Reshaping a nanobody against a bacterial ABM domain

The target was an ABM domain-containing protein from Pseudomonadota. The site spanned a helical stretch and the adjoining loop and strand, where hydrophobic side chains lay among charged ones. The binder was a 124-residue nanobody. Every structure and binding outcome here was computed rather than measured.

Target sequence: MFVLLVELQADQGRSEELESLLRSLVALAEHEPGTLFYAVQRPQVETDTFVLYEYYEDKAAWETHMNSEPVQNKIKCFESLLKVSPKIIFHDVVSATAISNGPRT

Starting nanobody: QVKLEESGGGSVQTGGSLRLTCAASGRTLLVFLMGWFRQAPGKEREFVSGITLFDPKTGYADSVKGRFTISRDNAKNTVDLQMNSLKPEDTAIYYCAANTGVTITEDPDAFDYWGQGTQVTVSS

Residues are numbered sequentially along each chain, without an antibody numbering scheme. In the starting model, the nanobody's first binding loop, CDR1, lay along target residues Phe78 to Pro86 and reached Asp11 and Met66. CDR2 placed Phe54 against the target's Trp62, Ile88 and Phe90, while CDR3 followed the helical surface from Trp62 to Glu79. A script chose the replacements, and each candidate was built from and compared with the incumbent, the best design so far.

1. T100S, in CDR3, brought no predicted change from the incumbent. The binder's Thr100 had hydrogen-bonded to target Gln72 through backbone and side chain, and rested against Ile75. Serine, lacking threonine's methyl group, kept the hydrogen bonds but lost Ile75, while the binder's Arg27 gained contact with target Lys83. The Ile75 contact seemed dispensable, and the starting design stayed.

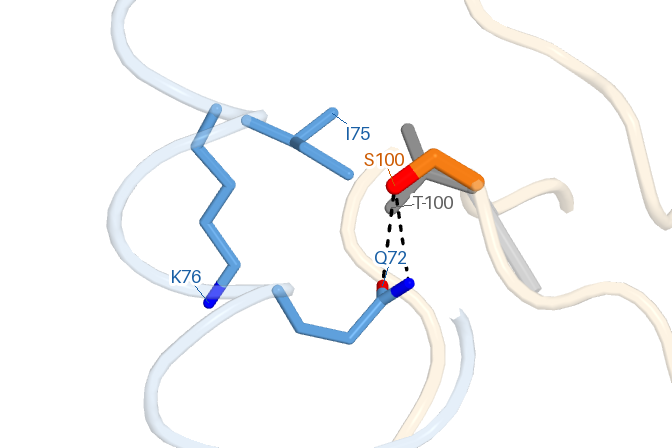
T100S, with the old side chain in gray, the new one in orange and target residues Gln72, Ile75 and Lys76 in blue. In every panel, a dashed line is a polar contact in that particular model; the text follows the consensus of the predictions, so the two can differ.

2. In silico, L29F+G101R raised affinity for the target. In CDR1, Leu29 had offered a backbone hydrogen bond to target Ser85, whereas the broad ring of Phe29 lay across Leu82, Lys83, Val84 and Ser85. In CDR3, Gly101 had only grazed the target, but Arg101 leaned on its Asn67 and hydrogen-bonded to that residue's backbone. The binder's Thr28 lost its contacts, with Arg27 taking over the bond to the backbone of target Glu79. Either replacement could have helped by covering more surface, and both were carried forward in the new incumbent.

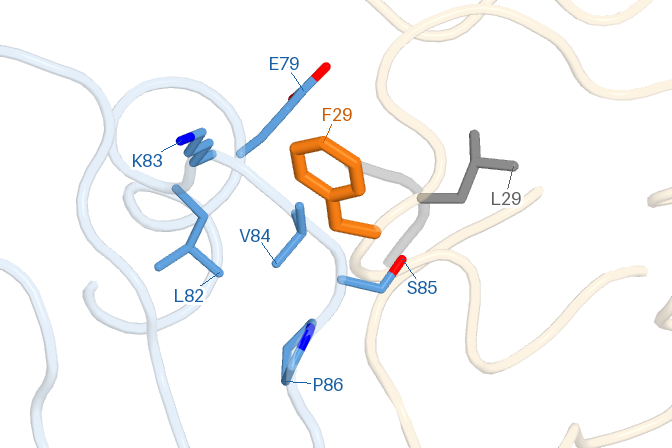
L29F beside target Glu79 and the loop from Leu82 to Pro86.

3. R27M gave a binder predicted to be looser than the incumbent. Arg27 in CDR1 had formed a salt bridge with target Asp11 and hydrogen bonds to the backbone of Glu79 and Leu82. Methionine kept only the packing against Glu79. A long side chain without charge or hydrogen-bond donors was apparently insufficient, so Arg27 stayed.

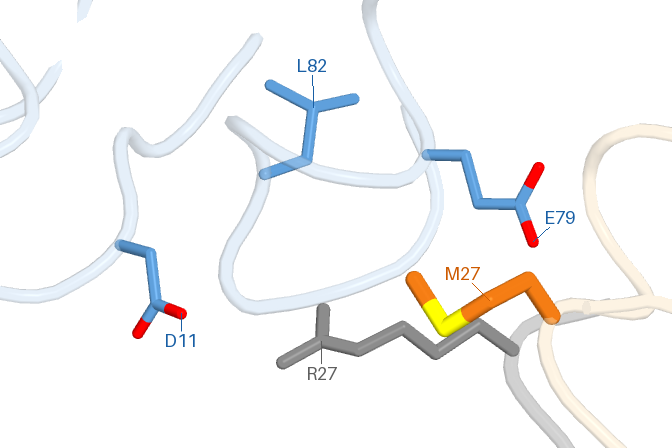
R27M with target Asp11, Glu79 and Leu82.

4. For L30G, the model indicated impaired binding. Leu30 in CDR1 had nestled against target Lys76, Phe78 and Glu79, and glycine made no lasting contact. The neighboring Phe29 also shifted, leaving target Leu82, Lys83 and Val84 for Phe78 and Pro86. Removing the side chain probably cost hydrophobic packing and let the loop move. Leu30 was retained.

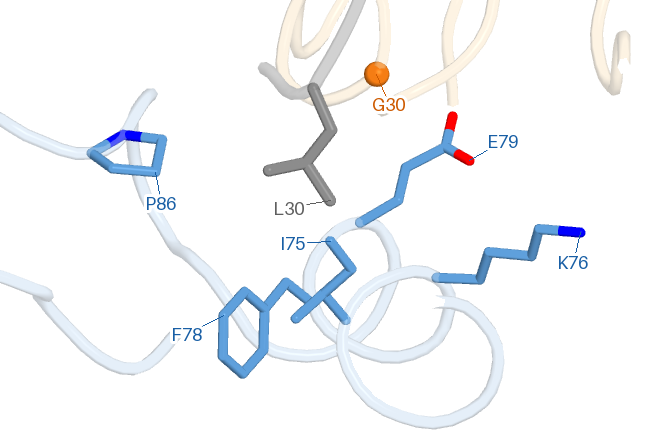
L30G with target Ile75, Lys76, Phe78, Glu79 and Pro86.

5. For F29N, the computed verdict on binding was strongly unfavorable. Where the binder's phenylalanine had covered target Leu82 through Ser85, asparagine packed only against Val84 and Ser85, though it hydrogen-bonded to the backbone of Leu82 and Ser85. Farther away, binder Phe54 lost target Trp62, and Arg101 traded its packing on Asn67 for a salt bridge with target Glu69. The new polar contacts seemed a poor exchange for the ring's surface, and Phe29 stayed.

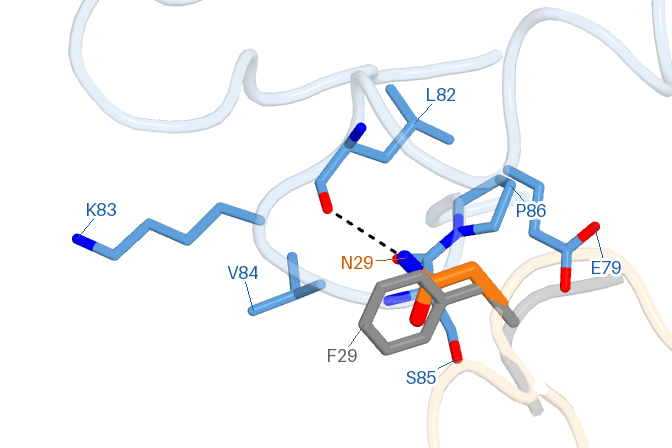
F29N beside target Glu79 and Leu82 through Pro86.

6. The Y113R variant was expected to bind about as well as the incumbent. At the end of CDR3, tyrosine's hydrogen bond to target Glu79 became a salt bridge from arginine, while binder Asp112 stopped packing against target Lys76. Charged groups are costly to pull out of water, which may explain why the salt bridge brought no advantage. The replacement was not kept.

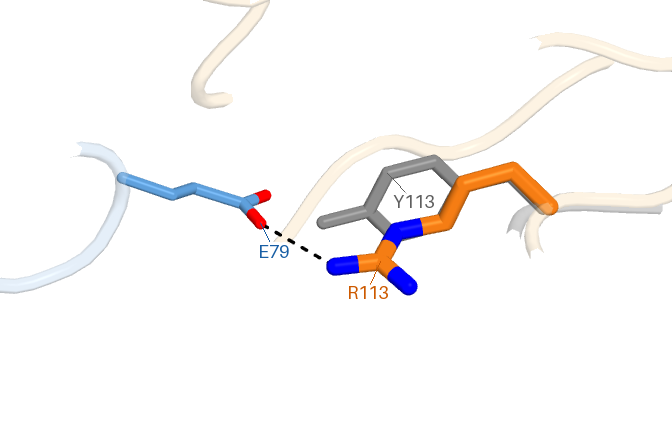
Y113R with target Glu79.

7. F54W+V102T was a large predicted regression from the incumbent. Phe54 in CDR2 had sat against target Trp62, Ile88 and Phe90, and Val102 in CDR3 against Trp62, Glu63 and Met66. The candidate could not be placed reliably on the target, so its new contacts were unknown. Tryptophan may have been too bulky, or threonine too polar, for the hydrophobic patch around Trp62. Neither could be blamed separately, and both were dropped.

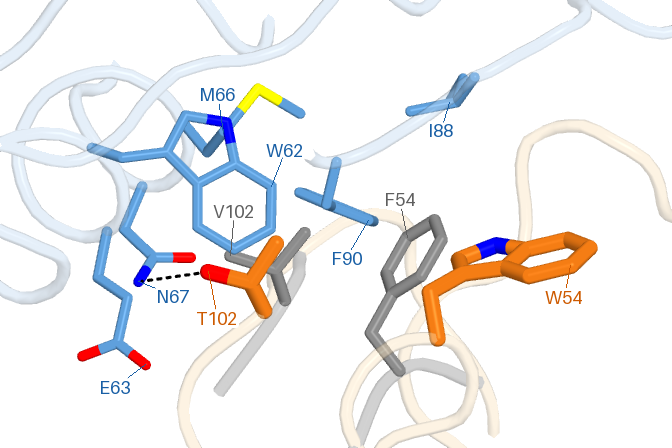
F54W+V102T with target Trp62, Glu63, Met66, Asn67, Ile88 and Phe90.

8. T100N+R101S lowered the computed affinity. In CDR3, Asn100 preserved threonine's hydrogen bonds to target Gln72. Ser101 hydrogen-bonded to target Asn67 but lacked arginine's packing there, and the binder's Leu30 and Asp112 lost packing against Glu79 and Lys76, respectively. Losing the long arginine side chain was a plausible cause, although the pairing left that unproven. The incumbent stood.

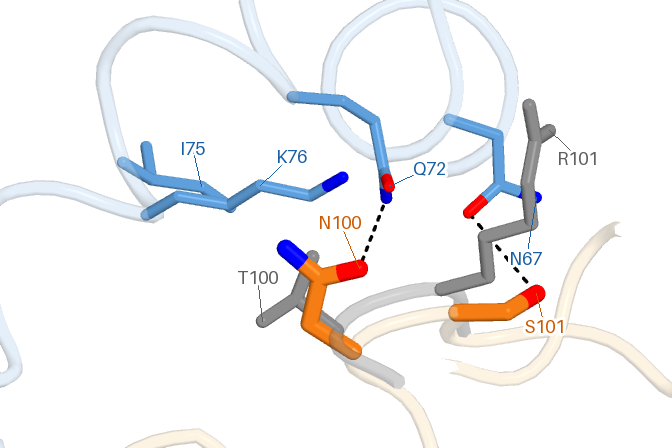
T100N+R101S with target Asn67, Gln72, Ile75 and Lys76.

9. With L30Y+F32L, the modelled binder was looser than the incumbent. Tyr30 kept leucine's contacts with target Phe78 and Glu79 and bonded to the Glu79 backbone, but lost Lys76. Also in CDR1, Leu32 scarcely reached target Met66, on which Phe32 had rested. The binder's Phe29 lost target Leu82 and Lys83 as well. Thinner packing across CDR1 may have outweighed new contacts from Arg101 to target Glu69 and Gln72, and the pair was discarded.

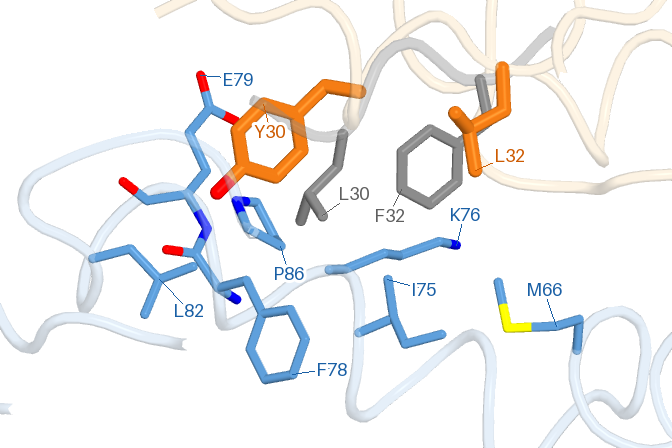
L30Y+F32L with target residues including Met66, Lys76, Phe78 and Glu79.

10. For R27K, the model indicated essentially unaltered binding. Lysine kept arginine's salt bridge to target Asp11 and its packing against Glu79, while giving up the hydrogen bonds to the target backbone. Set beside the methionine result, this suggested that positive charge mattered more than those bonds. Arg27 remained in the incumbent.

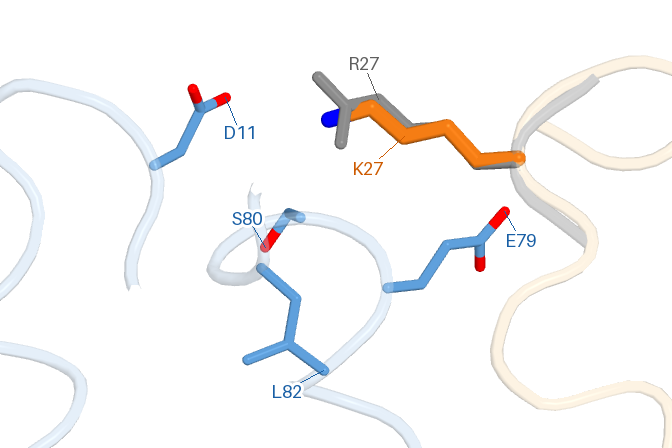
R27K with target Asp11, Glu79, Ser80 and Leu82.

11. For T100L+Y113H, the predicted verdict was neutral. Leu100 kept the backbone hydrogen bond to target Gln72 and exchanged the side-chain bond for packing against Ile75 and Lys76. His113 hydrogen-bonded to target Glu79, as tyrosine had. In CDR1, Thr28 regained contacts while Phe29 lost some. Gains and losses may have cancelled, and neither replacement was adopted.

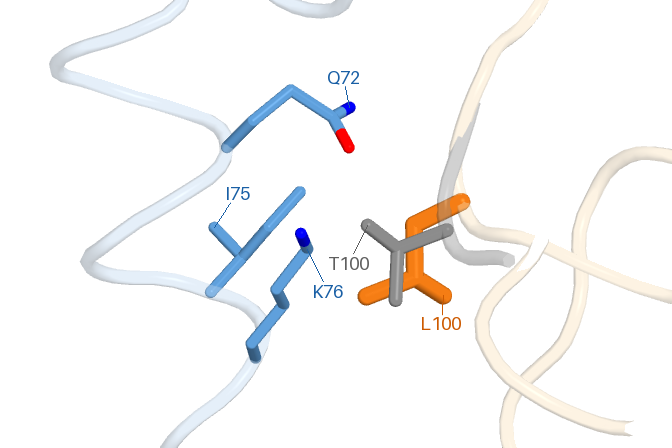
T100L with target Gln72, Ile75 and Lys76.

12. The R27E variant was expected to bind less tightly than the incumbent. Reversing the charge removed the salt bridge to target Asp11 and the hydrogen bonds to the target backbone, and put a carboxylate near Glu79. The binder's framework residue Gln1 also lost its bond to Glu79. This acidic corner again appeared to prefer a positive partner, so Arg27 stayed.

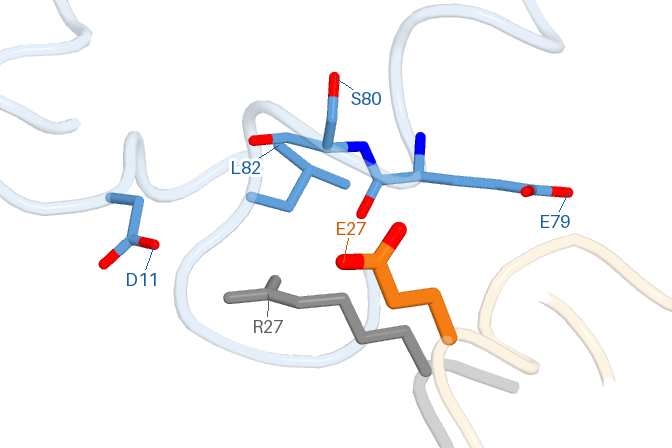
R27E with target Asp11, Glu79, Ser80 and Leu82.

13. L30E was predicted to be a large step back from the incumbent. Glutamate lost leucine's packing against target Lys76 and Phe78 and sat against the like-charged Glu79. It fared worse than glycine had, plausibly because it added repulsion to the loss of hydrophobic contact. The replacement was rejected.

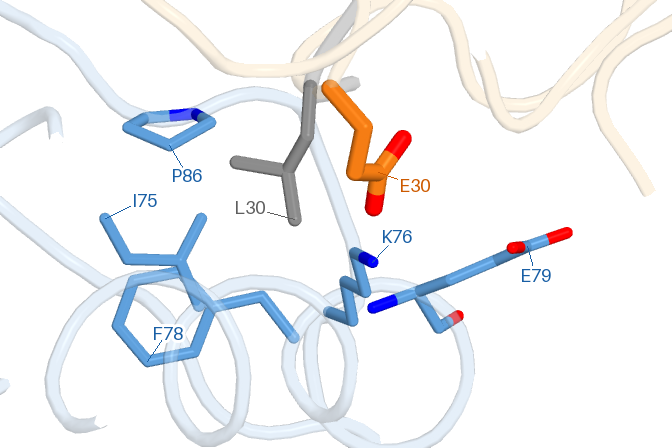
L30E with target Ile75, Lys76, Phe78, Glu79 and Pro86.

14. T100S, now on a design carrying Phe29 and Arg101, raised affinity in silico. Serine kept the backbone hydrogen bond to target Gln72 but lost the side-chain bond, and binder Leu30 lost contact with target Glu79. These contacts did not explain the gain. The same replacement had been neutral in the starting design, so its effect may have depended on its surroundings, including the adjacent Arg101. This candidate became the incumbent.

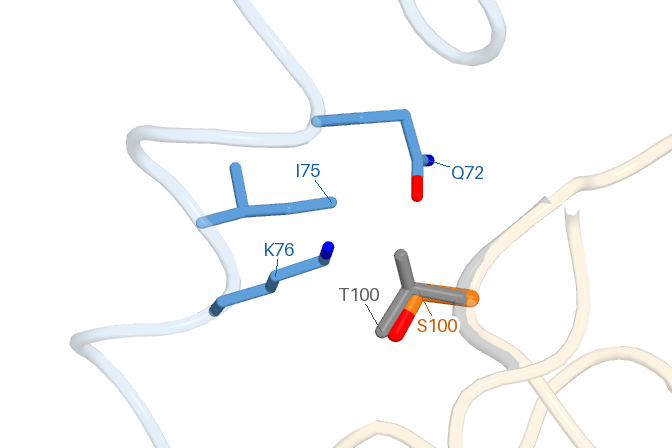
T100S with target Gln72, Ile75 and Lys76.

15. For F29Y+F32W, the model pointed to impaired binding. Tyr29 retained phenylalanine's packing on target Leu82 through Ser85 and added a hydrogen bond to the Lys83 backbone. Trp32 kept target Met66 and extended to Ile75 and Pro86. The added contacts did not account for the decline, though a buried hydroxyl or a crowded loop might have carried a cost. Both phenylalanines stayed.

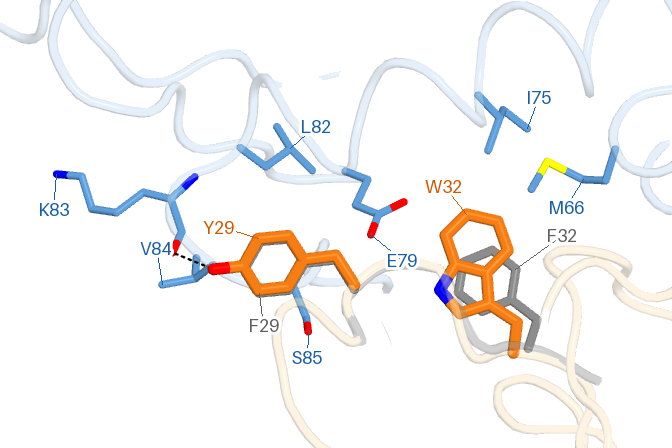
F29Y+F32W with target Met66, Ile75, Glu79 and Leu82 through Ser85.

16. L30F+N99S left modelled binding about the same. Leu30 had touched target Lys76 and Phe78, whereas Phe30 spread over Ile75, Phe78, Glu79, Leu82 and Pro86. In CDR3, Asn99 had made no stable contact, and Ser99 only brushed target Gln72. The binder's Gln1 lost its bond to target Glu79, and its Lys57 lost a salt bridge to target Glu63, perhaps offsetting the wider packing. The incumbent was kept.

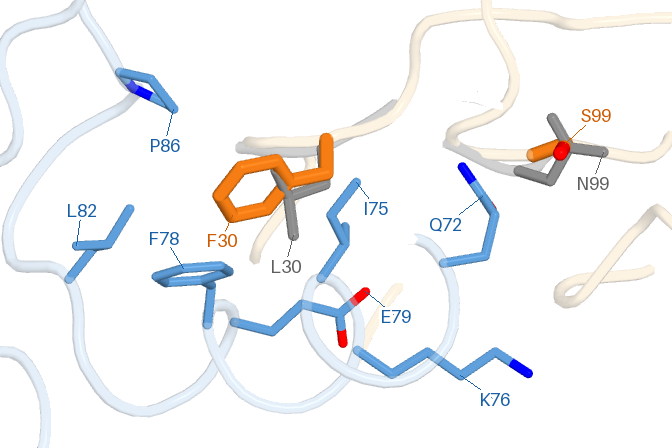
L30F+N99S with target residues including Gln72, Ile75, Phe78, Glu79, Leu82 and Pro86.

The best design overall was candidate 14, carrying L29F+T100S+G101R. It was predicted to bind far better than the starting nanobody, with moderate confidence in the modelled interface.

Final nanobody: QVKLEESGGGSVQTGGSLRLTCAASGRTFLVFLMGWFRQAPGKEREFVSGITLFDPKTGYADSVKGRFTISRDNAKNTVDLQMNSLKPEDTAIYYCAANSRVTITEDPDAFDYWGQGTQVTVSS

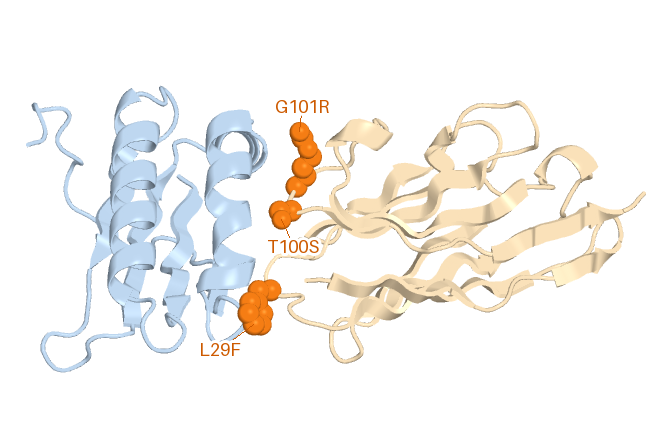
The final complex, with the target in pale blue, the binder in pale orange and the side chains changed by L29F+T100S+G101R as orange spheres.

In CDR1, the predictions favored a positive side chain, arginine or lysine, at binder position 27 facing target Asp11. They favored phenylalanine at 29 across the target's Leu82 to Ser85 loop, and a hydrophobic residue at 30 beside target Phe78, where leucine served and phenylalanine was tolerated in a pair. The binder's Phe32, Phe54 and Val102 covered the patch formed by target Trp62, Met66, Ile88 and Phe90. Keeping them was favored, although each was only replaced alongside another residue.

In CDR3, the preferred combination was serine at 100, bonded through its backbone to target Gln72, and arginine at 101 against target Asn67. Position 113 accepted several hydrogen-bond donors for target Glu79. Salt bridges from binder Asp55 and Asp112 to target Lys59 and Lys76 were present but never tested directly. The predictions argued against acidic residues at 27 or 30 near target Glu79, against losing the charge at 27 or the side chain at 30, and against trading the ring at 29 for a small polar group, even one that added hydrogen bonds.